# Substitutions in a nanobody against an AMED_5909 family protein

The starting design is a 126-residue nanobody that sits against an AMED_5909 family protein from Amycolatopsis, mainly through its CDR2 and CDR3 loops.

Target sequence: MEKLADAHDDAERRRPEQTAMPSKWIAFHRANARMYERVADIDRGHHHEALYWADRERRNVDEVEAAATLAVPGKERKEERHG

Starting design: QVQLQESGGGLVQAGGSLRLSCAASGNTFSIGATGWYRQAPGKERELVASIFRVGMLKYADSVKGRFTISRDNAKNTVYLQMNSLKPEDTAVYYCAALVYDDRGGGYRDTTSKIYWGQGTQVTVSS

Co-folded model of the target and the binder:
Amino acid sequence: MEKLADAHDDAERRRPEQTAMPSKWIAFHRANARMYERVADIDRGHHHEALYWADRERRNVDEVEAAATLAVPGKERKEERHG
Amino acid sequence: QVQLQESGGGLVQAGGSLRLSCAASGNTFSIGATGWYRQAPGKERELVASIFRVGMLKYADSVKGRFTISRDNAKNTVYLQMNSLKPEDTAVYYCAALVYDDRGGGYRDTTSKIYWGQGTQVTVSS
């Protein structure tokens, strides 16, 4: 993978089905982050944009992991009554 | 800070349909997931469906094939299309937003908080 545009196309081609398990979504975004890091070193004209996308993909992993932790059935309302 | 406003609840006969809306305002760019929860009298609040910022969807087994969650990003609004409604679907439906606090770019140091709407009553008559 040498060009940022090709990286975007590859990520879209590998995108999980919307109802795929969270583990598949996490693996997908982790792989994307590694891909964009490599592209940043090769596609020098898009270095900063590729790093931005790598960071975005790492944040996507964190968001999916955090939601999986907090989305427990039966959570009490008291957690949100102050905020 | 995020504010959520639900709408679209009401009374419907079994087999009917309703569409709930959850309009978000405030710091909406920090919303990582939006979900619909429901609570019937005397029962625990349960997740019905959720849609993640990344596009992942989740449904409770009891609503799969009948309910569809969707999002209009231009309107900051999440929808729950409820088809083939049953009396067992009767509940107050709450919209909830999971907000991620990315303090100073620390993607491993994420603090999350749930914001709730006031709820909308759905009543399905037999």
């Amino acid at each position: 993978m040498e060009k940022l545009a090709d990286a975007h196309d590859d990520a879209e081609r590998r995108r999980p089905e919307q109802t795929a398990m969270p583990s598949k979504w996490i693996a997908f975004h982790r792989a994307n982050a590694r891909m964009y890091e490599r592209v940043a070193d090769i596609d020098r004209g898009h270095h900063h944009e590729a790093l931005y996308w790598a960071d975005r993909e790492r944040r996507n992993v964190d968001e999916v992991e955090a939601a999986a932790t907090l989305a427990v059935p039966g959570k009490e309302r008291k957690e949100e009554r102050h905020g | 800070q995020v504010q959520l406003q639900e709408s679209g609840g009401g009374l419907v006969q079994a087999g009917g349909s309703l569409r709930l809306s959850c309009a978000a305002s405030g710091n909406t760019f920090s919303i990582g997931a939006t979900g619909w929860y429901r609570q019937a009298p005397g029962k625990e609040r349960e997740l019905v469906a959720s849609i993640f910022r990344v596009g992942m969807l989740k449904y409770a087994d009891s609503v799969k094939g009948r309910f569809t969650i969707s999002r209009d990003n231009a309107k900051n609004t999440v929808y729950l299309q409820m088809n083939s409604l049953k009396p067992e679907d009767t509940a107050v439906y709450y919209c909830a937003a999971l907000v991620y606090d990315d303090r100073g770019g620390g993607y491993r140091d994420t603090t999350s908080k749930i914001y709730w709407g006031q709820g909308t009553q759905v009543t399905v008559s037999s």

Numbering is sequential along each chain and follows no antibody scheme. In the binder's CDR2, Phe52, Val54 and Met56 rest on target helices, Arg53 pairs with target Glu63, and the backbone hydrogen-bonds to Arg15 and Gln18 in a target loop. In CDR3, Leu98, Tyr100 and Asp102 line the target helix from Arg59 to Leu70.

All structures and changes in binding come from computation, not experiment. Each round alters the current lead, the best design so far.

## Round 1

Binder Tyr107 and Thr110 both graze target Asp62. What do Tyr107Arg and Thr110Ser do together?

Predicted affinity is about the same, so the starting design remains the lead. The pose shifts and neither new residue keeps a contact, suggesting that the old ones contribute little.

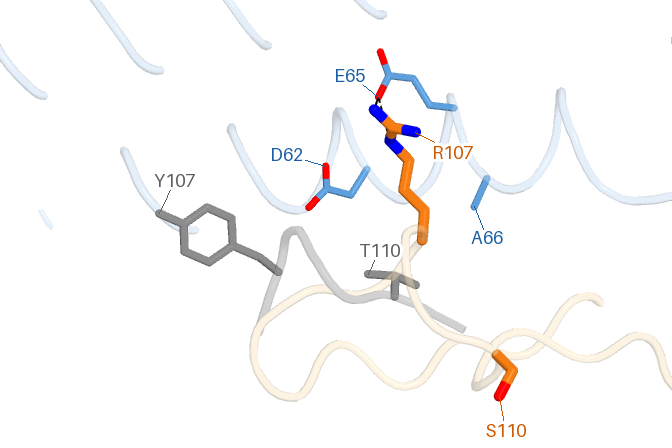
Tyr107Arg and Thr110Ser near target Asp62, Glu65 and Ala66, with the old binder laid onto the new pose (old side chains gray, new ones orange, target residues blue). Each close-up shows one of several predicted models, with close polar atoms joined by dashes; only those that persist from model to model count as bonds in the text.

## Round 2

Binder Asp102 forms a salt bridge with target Arg59, while binder Arg108 has no stable partner. How does Asp102Thr with Arg108Ser fare?

The calculation has no clear preference, and the lead stays. The binder moves, with neither new residue engaging the target. The lost bridge seems dispensable, perhaps because water competes for both charges.

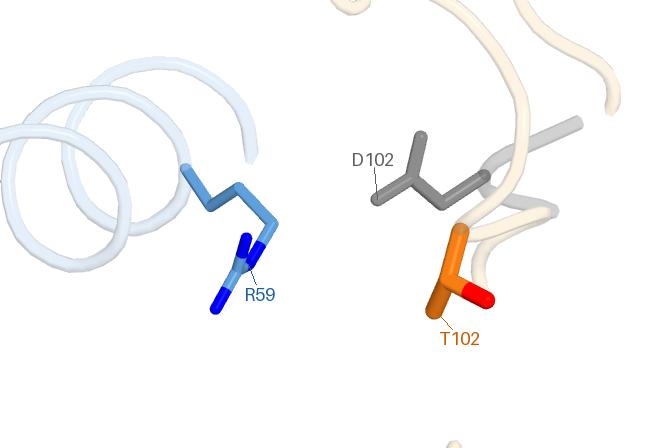
Asp102Thr beside target Arg59.

## Round 3

What if Asp102Tyr replaces that same partner of target Arg59, alongside Arg103Pro at a position with no lasting contact?

Predicted binding hardly changes, and neither is kept. In a shifted pose, binder Tyr102 lies against target Arg59 and binder Leu98 gains target Ala66. Aromatic rings pack well against arginine, but round 2 suggests there is little here to compensate for.

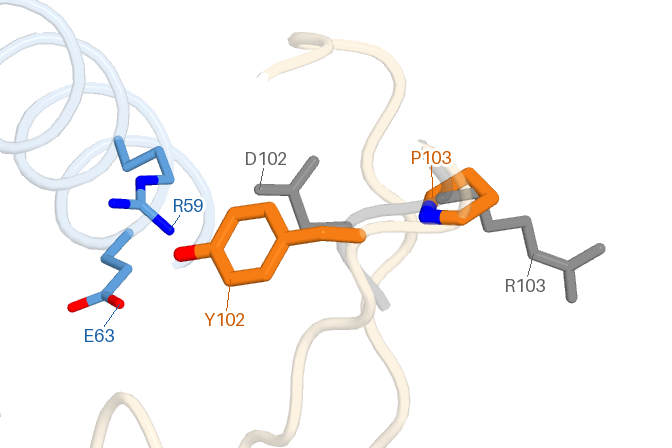
Asp102Tyr and Arg103Pro with target Arg59 and Glu63.

## Round 4

Binder Tyr59, in CDR2, rests on Thr19 in the target loop. What follows from Tyr59Ile?

The variant is an equivalent predicted binder and is set aside. The pose moves and the shorter isoleucine holds no contact, so the packing on target Thr19 appears optional.

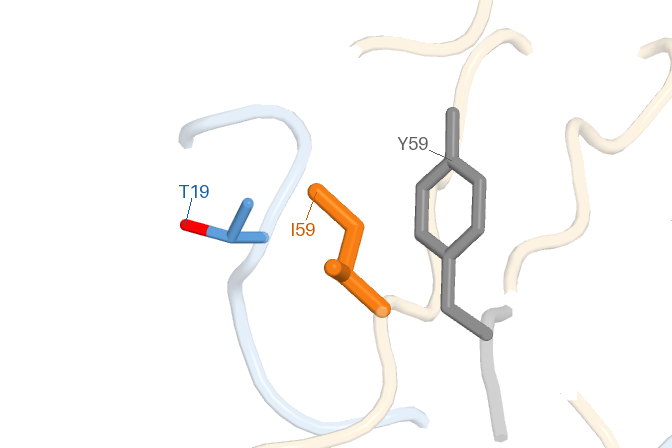
Tyr59Ile beside target Thr19.

## Round 5

Binder Phe52 covers target Ala67, and binder Tyr107 brushes target Asp62. What is the effect of Phe52Pro with Tyr107Ser?

The pair is strongly disfavored by the calculation and is dropped. No reliable pose emerges, so new contacts cannot be read. Proline is the likelier cause, since it removes an aromatic ring and constrains the CDR2 backbone, whereas position 107 tolerates a change in round 1. Neither substitution is tested alone, however.

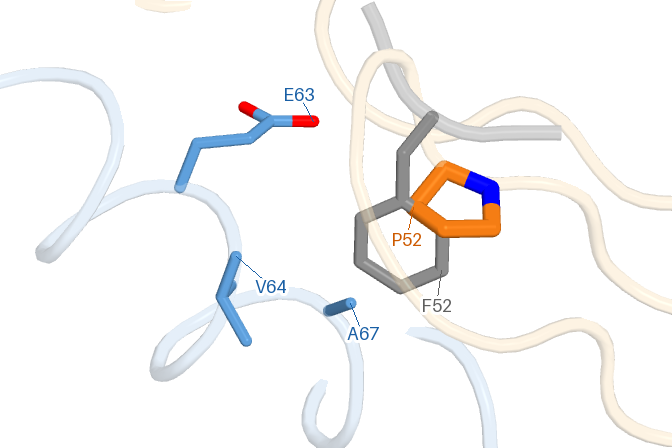
Phe52Pro with target Glu63, Val64 and Ala67.

## Round 6

Binder Lys113, in CDR3, has no persistent contact with the target. How does the design respond to Lys113Gln?

Predicted affinity stays level, and lysine remains. The pose shifts, but glutamine finds no partner either, so this positive charge seems to matter little.

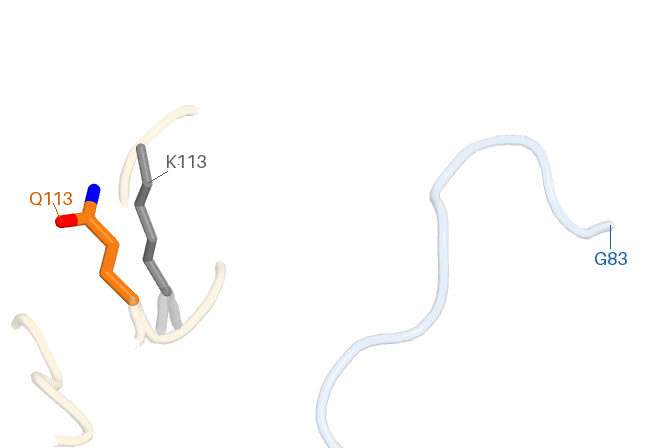
Lys113Gln near target Gly83.

## Round 7

Binder Val54 nestles among target Trp25, His29 and Asn60, and its backbone bonds to target Arg15. The backbone of binder Gly55 bonds to target Gln18. What happens with Val54Leu and Gly55Ser?

Predicted affinity is far lower, and both are discarded. The binder can no longer be placed with confidence. Leucine may overfill the site, or serine may strain a turn that relies on glycine's backbone freedom; the pair does not separate these explanations.

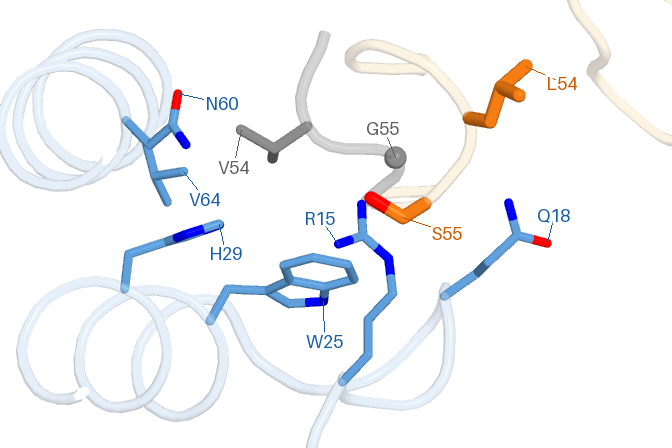
Val54Leu and Gly55Ser laid onto the earlier design's pose, with target Arg15, Gln18, Trp25, His29, Asn60 and Val64.

## Round 8

Binder Ser112 just reaches target Leu70, while binder Tyr115 has no regular partner. What comes of Ser112Thr with Tyr115Asn?

The modelled interface is about as good as before, and the lead stands. After a shift in pose, binder Thr112 skims target Glu76 and Arg77, and binder Asn115 stays free. Trading such faint contacts probably changes little.

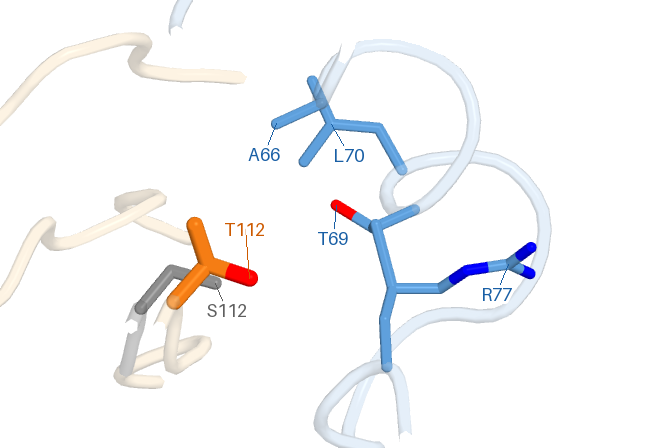
Ser112Thr with target Ala66, Thr69, Leu70 and Arg77.

## Round 9

Binder Gly32, in CDR1, makes only glancing contact with target Glu63. What does Gly32Ala do?

The modelled interface improves, and this variant becomes the current lead. Binder Ala32 now packs against target Glu63, and the adjusted pose brings framework Leu47 onto target Ala71. The added methyl group plausibly fills a small gap, and it may also steady the loop.

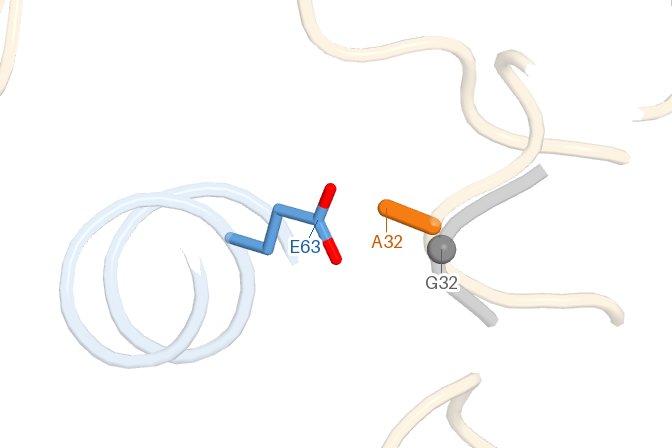
Gly32Ala beside target Glu63.

## Round 10

In the current lead, binder Tyr107 has no stable contact. How does Tyr107Arg fare alone?

It is predicted to leave binding much as it is, and is not adopted. Binder Arg107 grazes target His82, while binder Asp102 loses its salt bridge to target Arg59, again suggesting that the bridge is expendable.

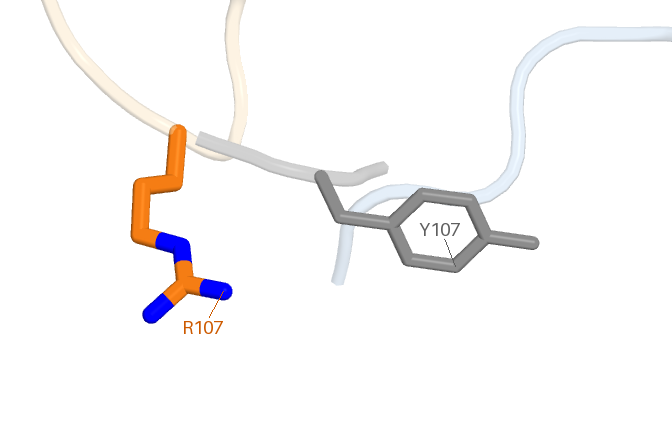
Tyr107Arg, with the old binder laid onto the new pose and no target residue close enough to draw.

## Round 11

Binder Leu57 lies against target Gln18 and bonds to it backbone to backbone. Binder Tyr100 spans target Asp62, Glu63 and Ala66. What results from Leu57Gly with Tyr100Ser?

This is a much poorer predicted binder, so the lead is retained. Binder Gly57 keeps the backbone bond but loses the packing, and Ser100 disengages. As the pose shifts, binder Ala32, Leu47 and Phe52 lose target Glu63, Ala71 and Val64, respectively. New hydrogen bonds from binder Tyr59 and Ile69 to target Gln18 do not compensate, nor does Leu47 meeting target Val72. Lost side-chain bulk is the likely cause, though either position or both could be responsible.

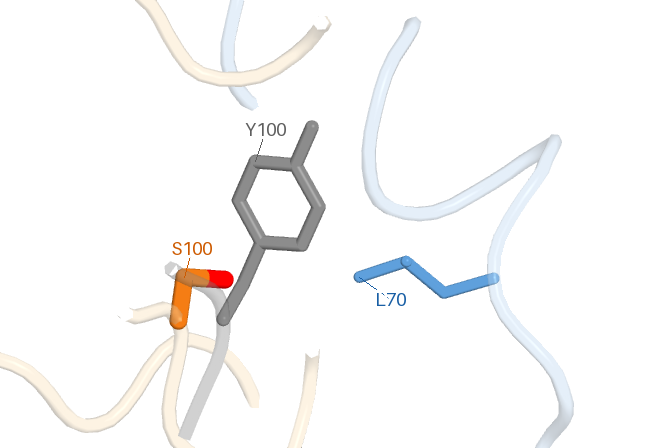
Tyr100Ser with target Leu70, the old binder laid onto the new pose.

## Round 12

Binder Met56 contacts target Pro22, Trp25 and Val64, while binder Lys58 skims target Ala68 and Ala71. What is the effect of Met56Leu with Lys58Ile?

Together they are predicted to boost binding, and both join Ala32 in the current lead. In the shifted pose, binder Leu56 sits on target Pro22 and Trp25, Ile58 lightly touches target Pro22 and Ala71, and Tyr59 regains target Thr19. Leucine is less flexible than methionine, and isoleucine removes a charge beside nonpolar surface. Either could help, and neither can be credited alone.

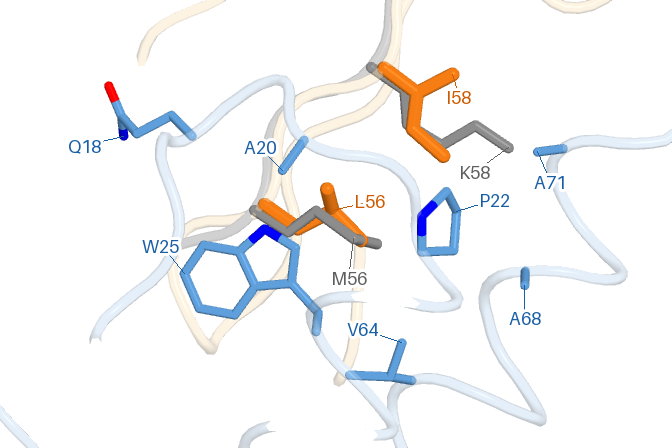
Met56Leu and Lys58Ile among target residues including Pro22, Trp25, Val64, Ala68 and Ala71.

## Round 13

Binder Phe52 now rests on target Val64 and Ala67. What does Phe52Tyr change?

The calculation rates the two about equally, so phenylalanine stays. Tyrosine preserves the packing and adds a hydrogen bond to the backbone of target Ala68. That bond may only repay the cost of taking the hydroxyl out of water.

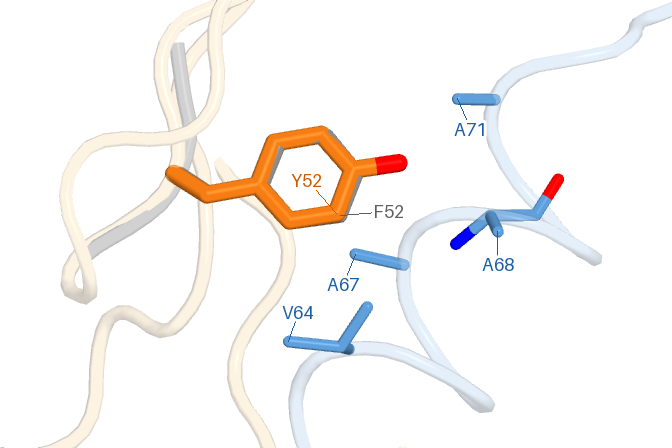
Phe52Tyr with target Val64, Ala67, Ala68 and Ala71.

## Round 14

Binder Gly55 hydrogen-bonds through its backbone to target Gln18. How does Gly55Arg fare?

The modelled interface deteriorates, and glycine is kept. The bond to target Gln18 survives, but the new arginine lies near target Arg15, the pose shifts, and binder Val54 loses its backbone bond to Arg15. Charge repulsion is a plausible cause. A broader need for glycine here would also fit round 7.

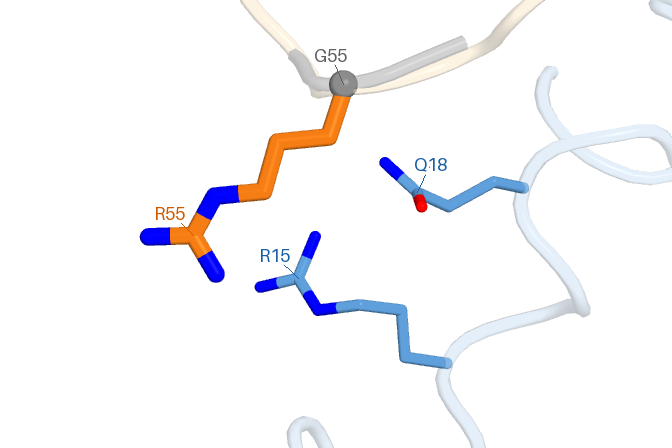
Gly55Arg with target Arg15 and Gln18.

## Round 15

Binder Tyr100 covers target Asp62, Glu63 and Ala66, and hydrogen-bonds to Asp62. What follows from Tyr100Ile?

There is little difference in predicted affinity, and the lead holds. Isoleucine packs only against target Glu63, so the ring and hydrogen bond seem unnecessary. Unlike serine in round 11, it may keep enough bulk to support the interface, though that round also alters position 57.

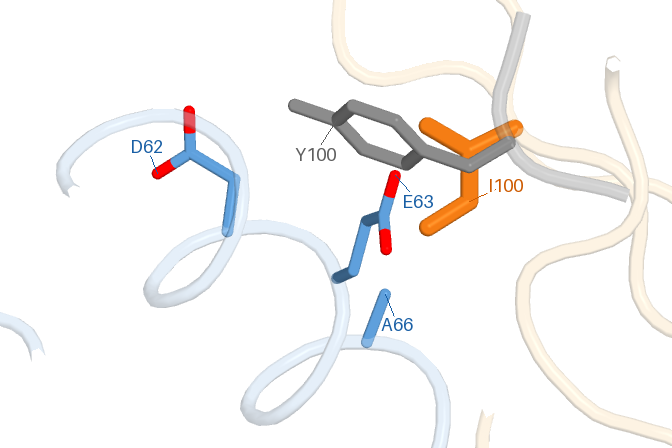
Tyr100Ile with target Asp62, Glu63 and Ala66.

## Round 16

Binder Phe52 touches target Val64 and Ala67, while binder Thr110 has no settled contact. What happens when Phe52Tyr accompanies Thr110Lys?

The pair is neither favored nor disfavored by the calculation, and is not carried forward. Binder Tyr52 keeps the packing and Lys110 forms a salt bridge with target Asp62, while the pose shifts and binder Tyr59 leaves target Thr19. Adding a charge pair here seems to count for as little as removing one at position 102.

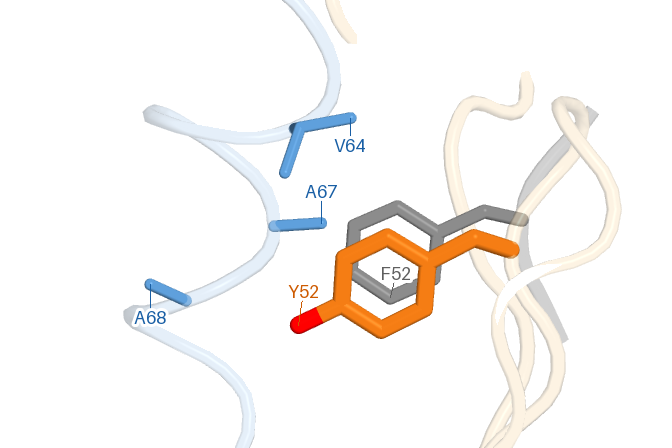
Phe52Tyr with target Val64, Ala67 and Ala68.

## Round 17

Binder Tyr100 engages target Asp62, Glu63 and Ala66, and binder Asp102 pairs with target Arg59. What do Tyr100Ile and Asp102Tyr do in combination?

They yield a comparable predicted binder, leaving the lead in place. With the pose shifted, binder Ile100 contacts target Glu63 and Ala66, while Tyr102 lies on target Arg59 and bonds to its backbone. This stretch of helix apparently accepts several kinds of partner.

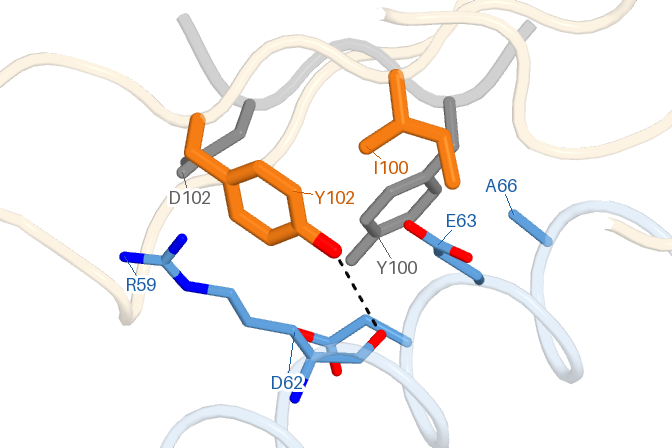
Tyr100Ile and Asp102Tyr with target Arg59, Asp62, Glu63 and Ala66.

## Round 18

Binder Tyr107 still lacks a steady partner. What does Tyr107Arg do now that the lead carries Leu56 and Ile58?

Predicted binding is essentially unaltered, and tyrosine stays. Arginine makes no lasting contact either, although binder Tyr100 loses its packing on target Ala66. Position 107 probably lies outside the working interface.

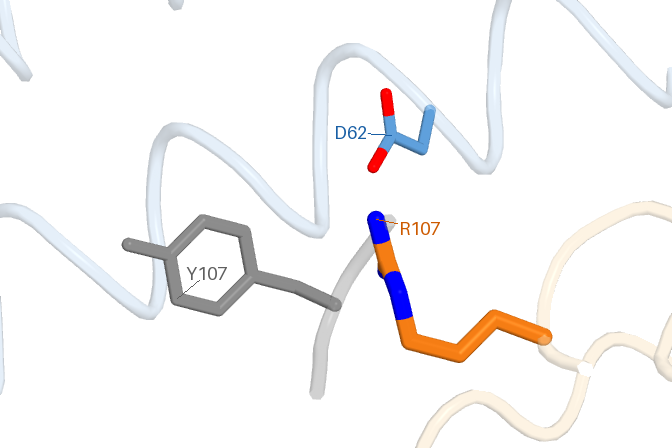
Tyr107Arg near target Asp62, with the old binder laid onto the new pose.

## The final design and what the target wants

The best design overall carries Gly32Ala, Met56Leu and Lys58Ile. Its predicted affinity is higher than the starting design's, and its interface is modelled with confidence.

Final design: QVQLQESGGGLVQAGGSLRLSCAASGNTFSIAATGWYRQAPGKERELVASIFRVGLLIYADSVKGRFTISRDNAKNTVYLQMNSLKPEDTAVYYCAALVYDDRGGGYRDTTSKIYWGQGTQVTVSS

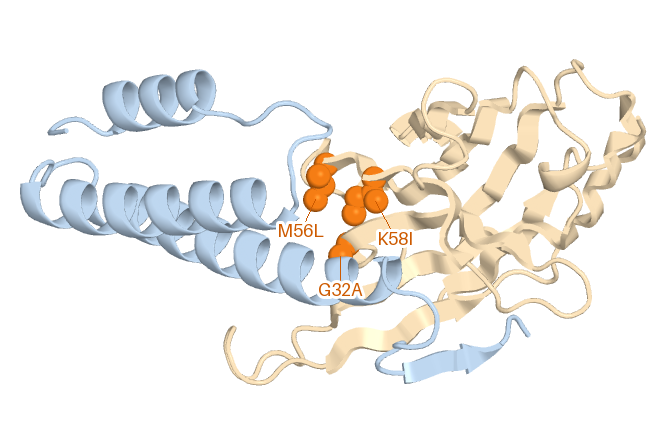
The whole final complex, with the target pale blue, the binder pale orange and the side chains that differ from the start as orange spheres.

The predictions favor a closely fitting, largely nonpolar CDR2. Binder Val54 and Leu56 cover the patch around target Trp25, while the backbone at binder positions 54, 55 and 57 holds target Arg15 and Gln18. Glycine is preferred at 55, and Leu56 and Ile58 are favored as a pair. At binder position 52, either phenylalanine or tyrosine suits target Val64 and Ala67.

Along that target helix, the calculation prefers alanine to glycine at binder position 32 and accepts a bulky tyrosine or isoleucine at 100, both against target Glu63. Binder Arg53 also pairs with Glu63; Tyr37, Leu47, Leu98 and Ile114 gather around target Leu70 and Ala71; and Trp116 meets the target's tail. These contacts are not tested by substitution.

The predictions argue against arginine at binder position 55, beside target Arg15. They also caution against proline at 52, enlarging 54 and 55 together, and stripping the side chains from 57 and 100 together, although each of these warnings rests on a double substitution. Salt bridges to target Arg59 or Asp62 and extra side-chain hydrogen bonds make little computed difference, while the predicted gains come with modest nonpolar substitutions in CDR1 and CDR2.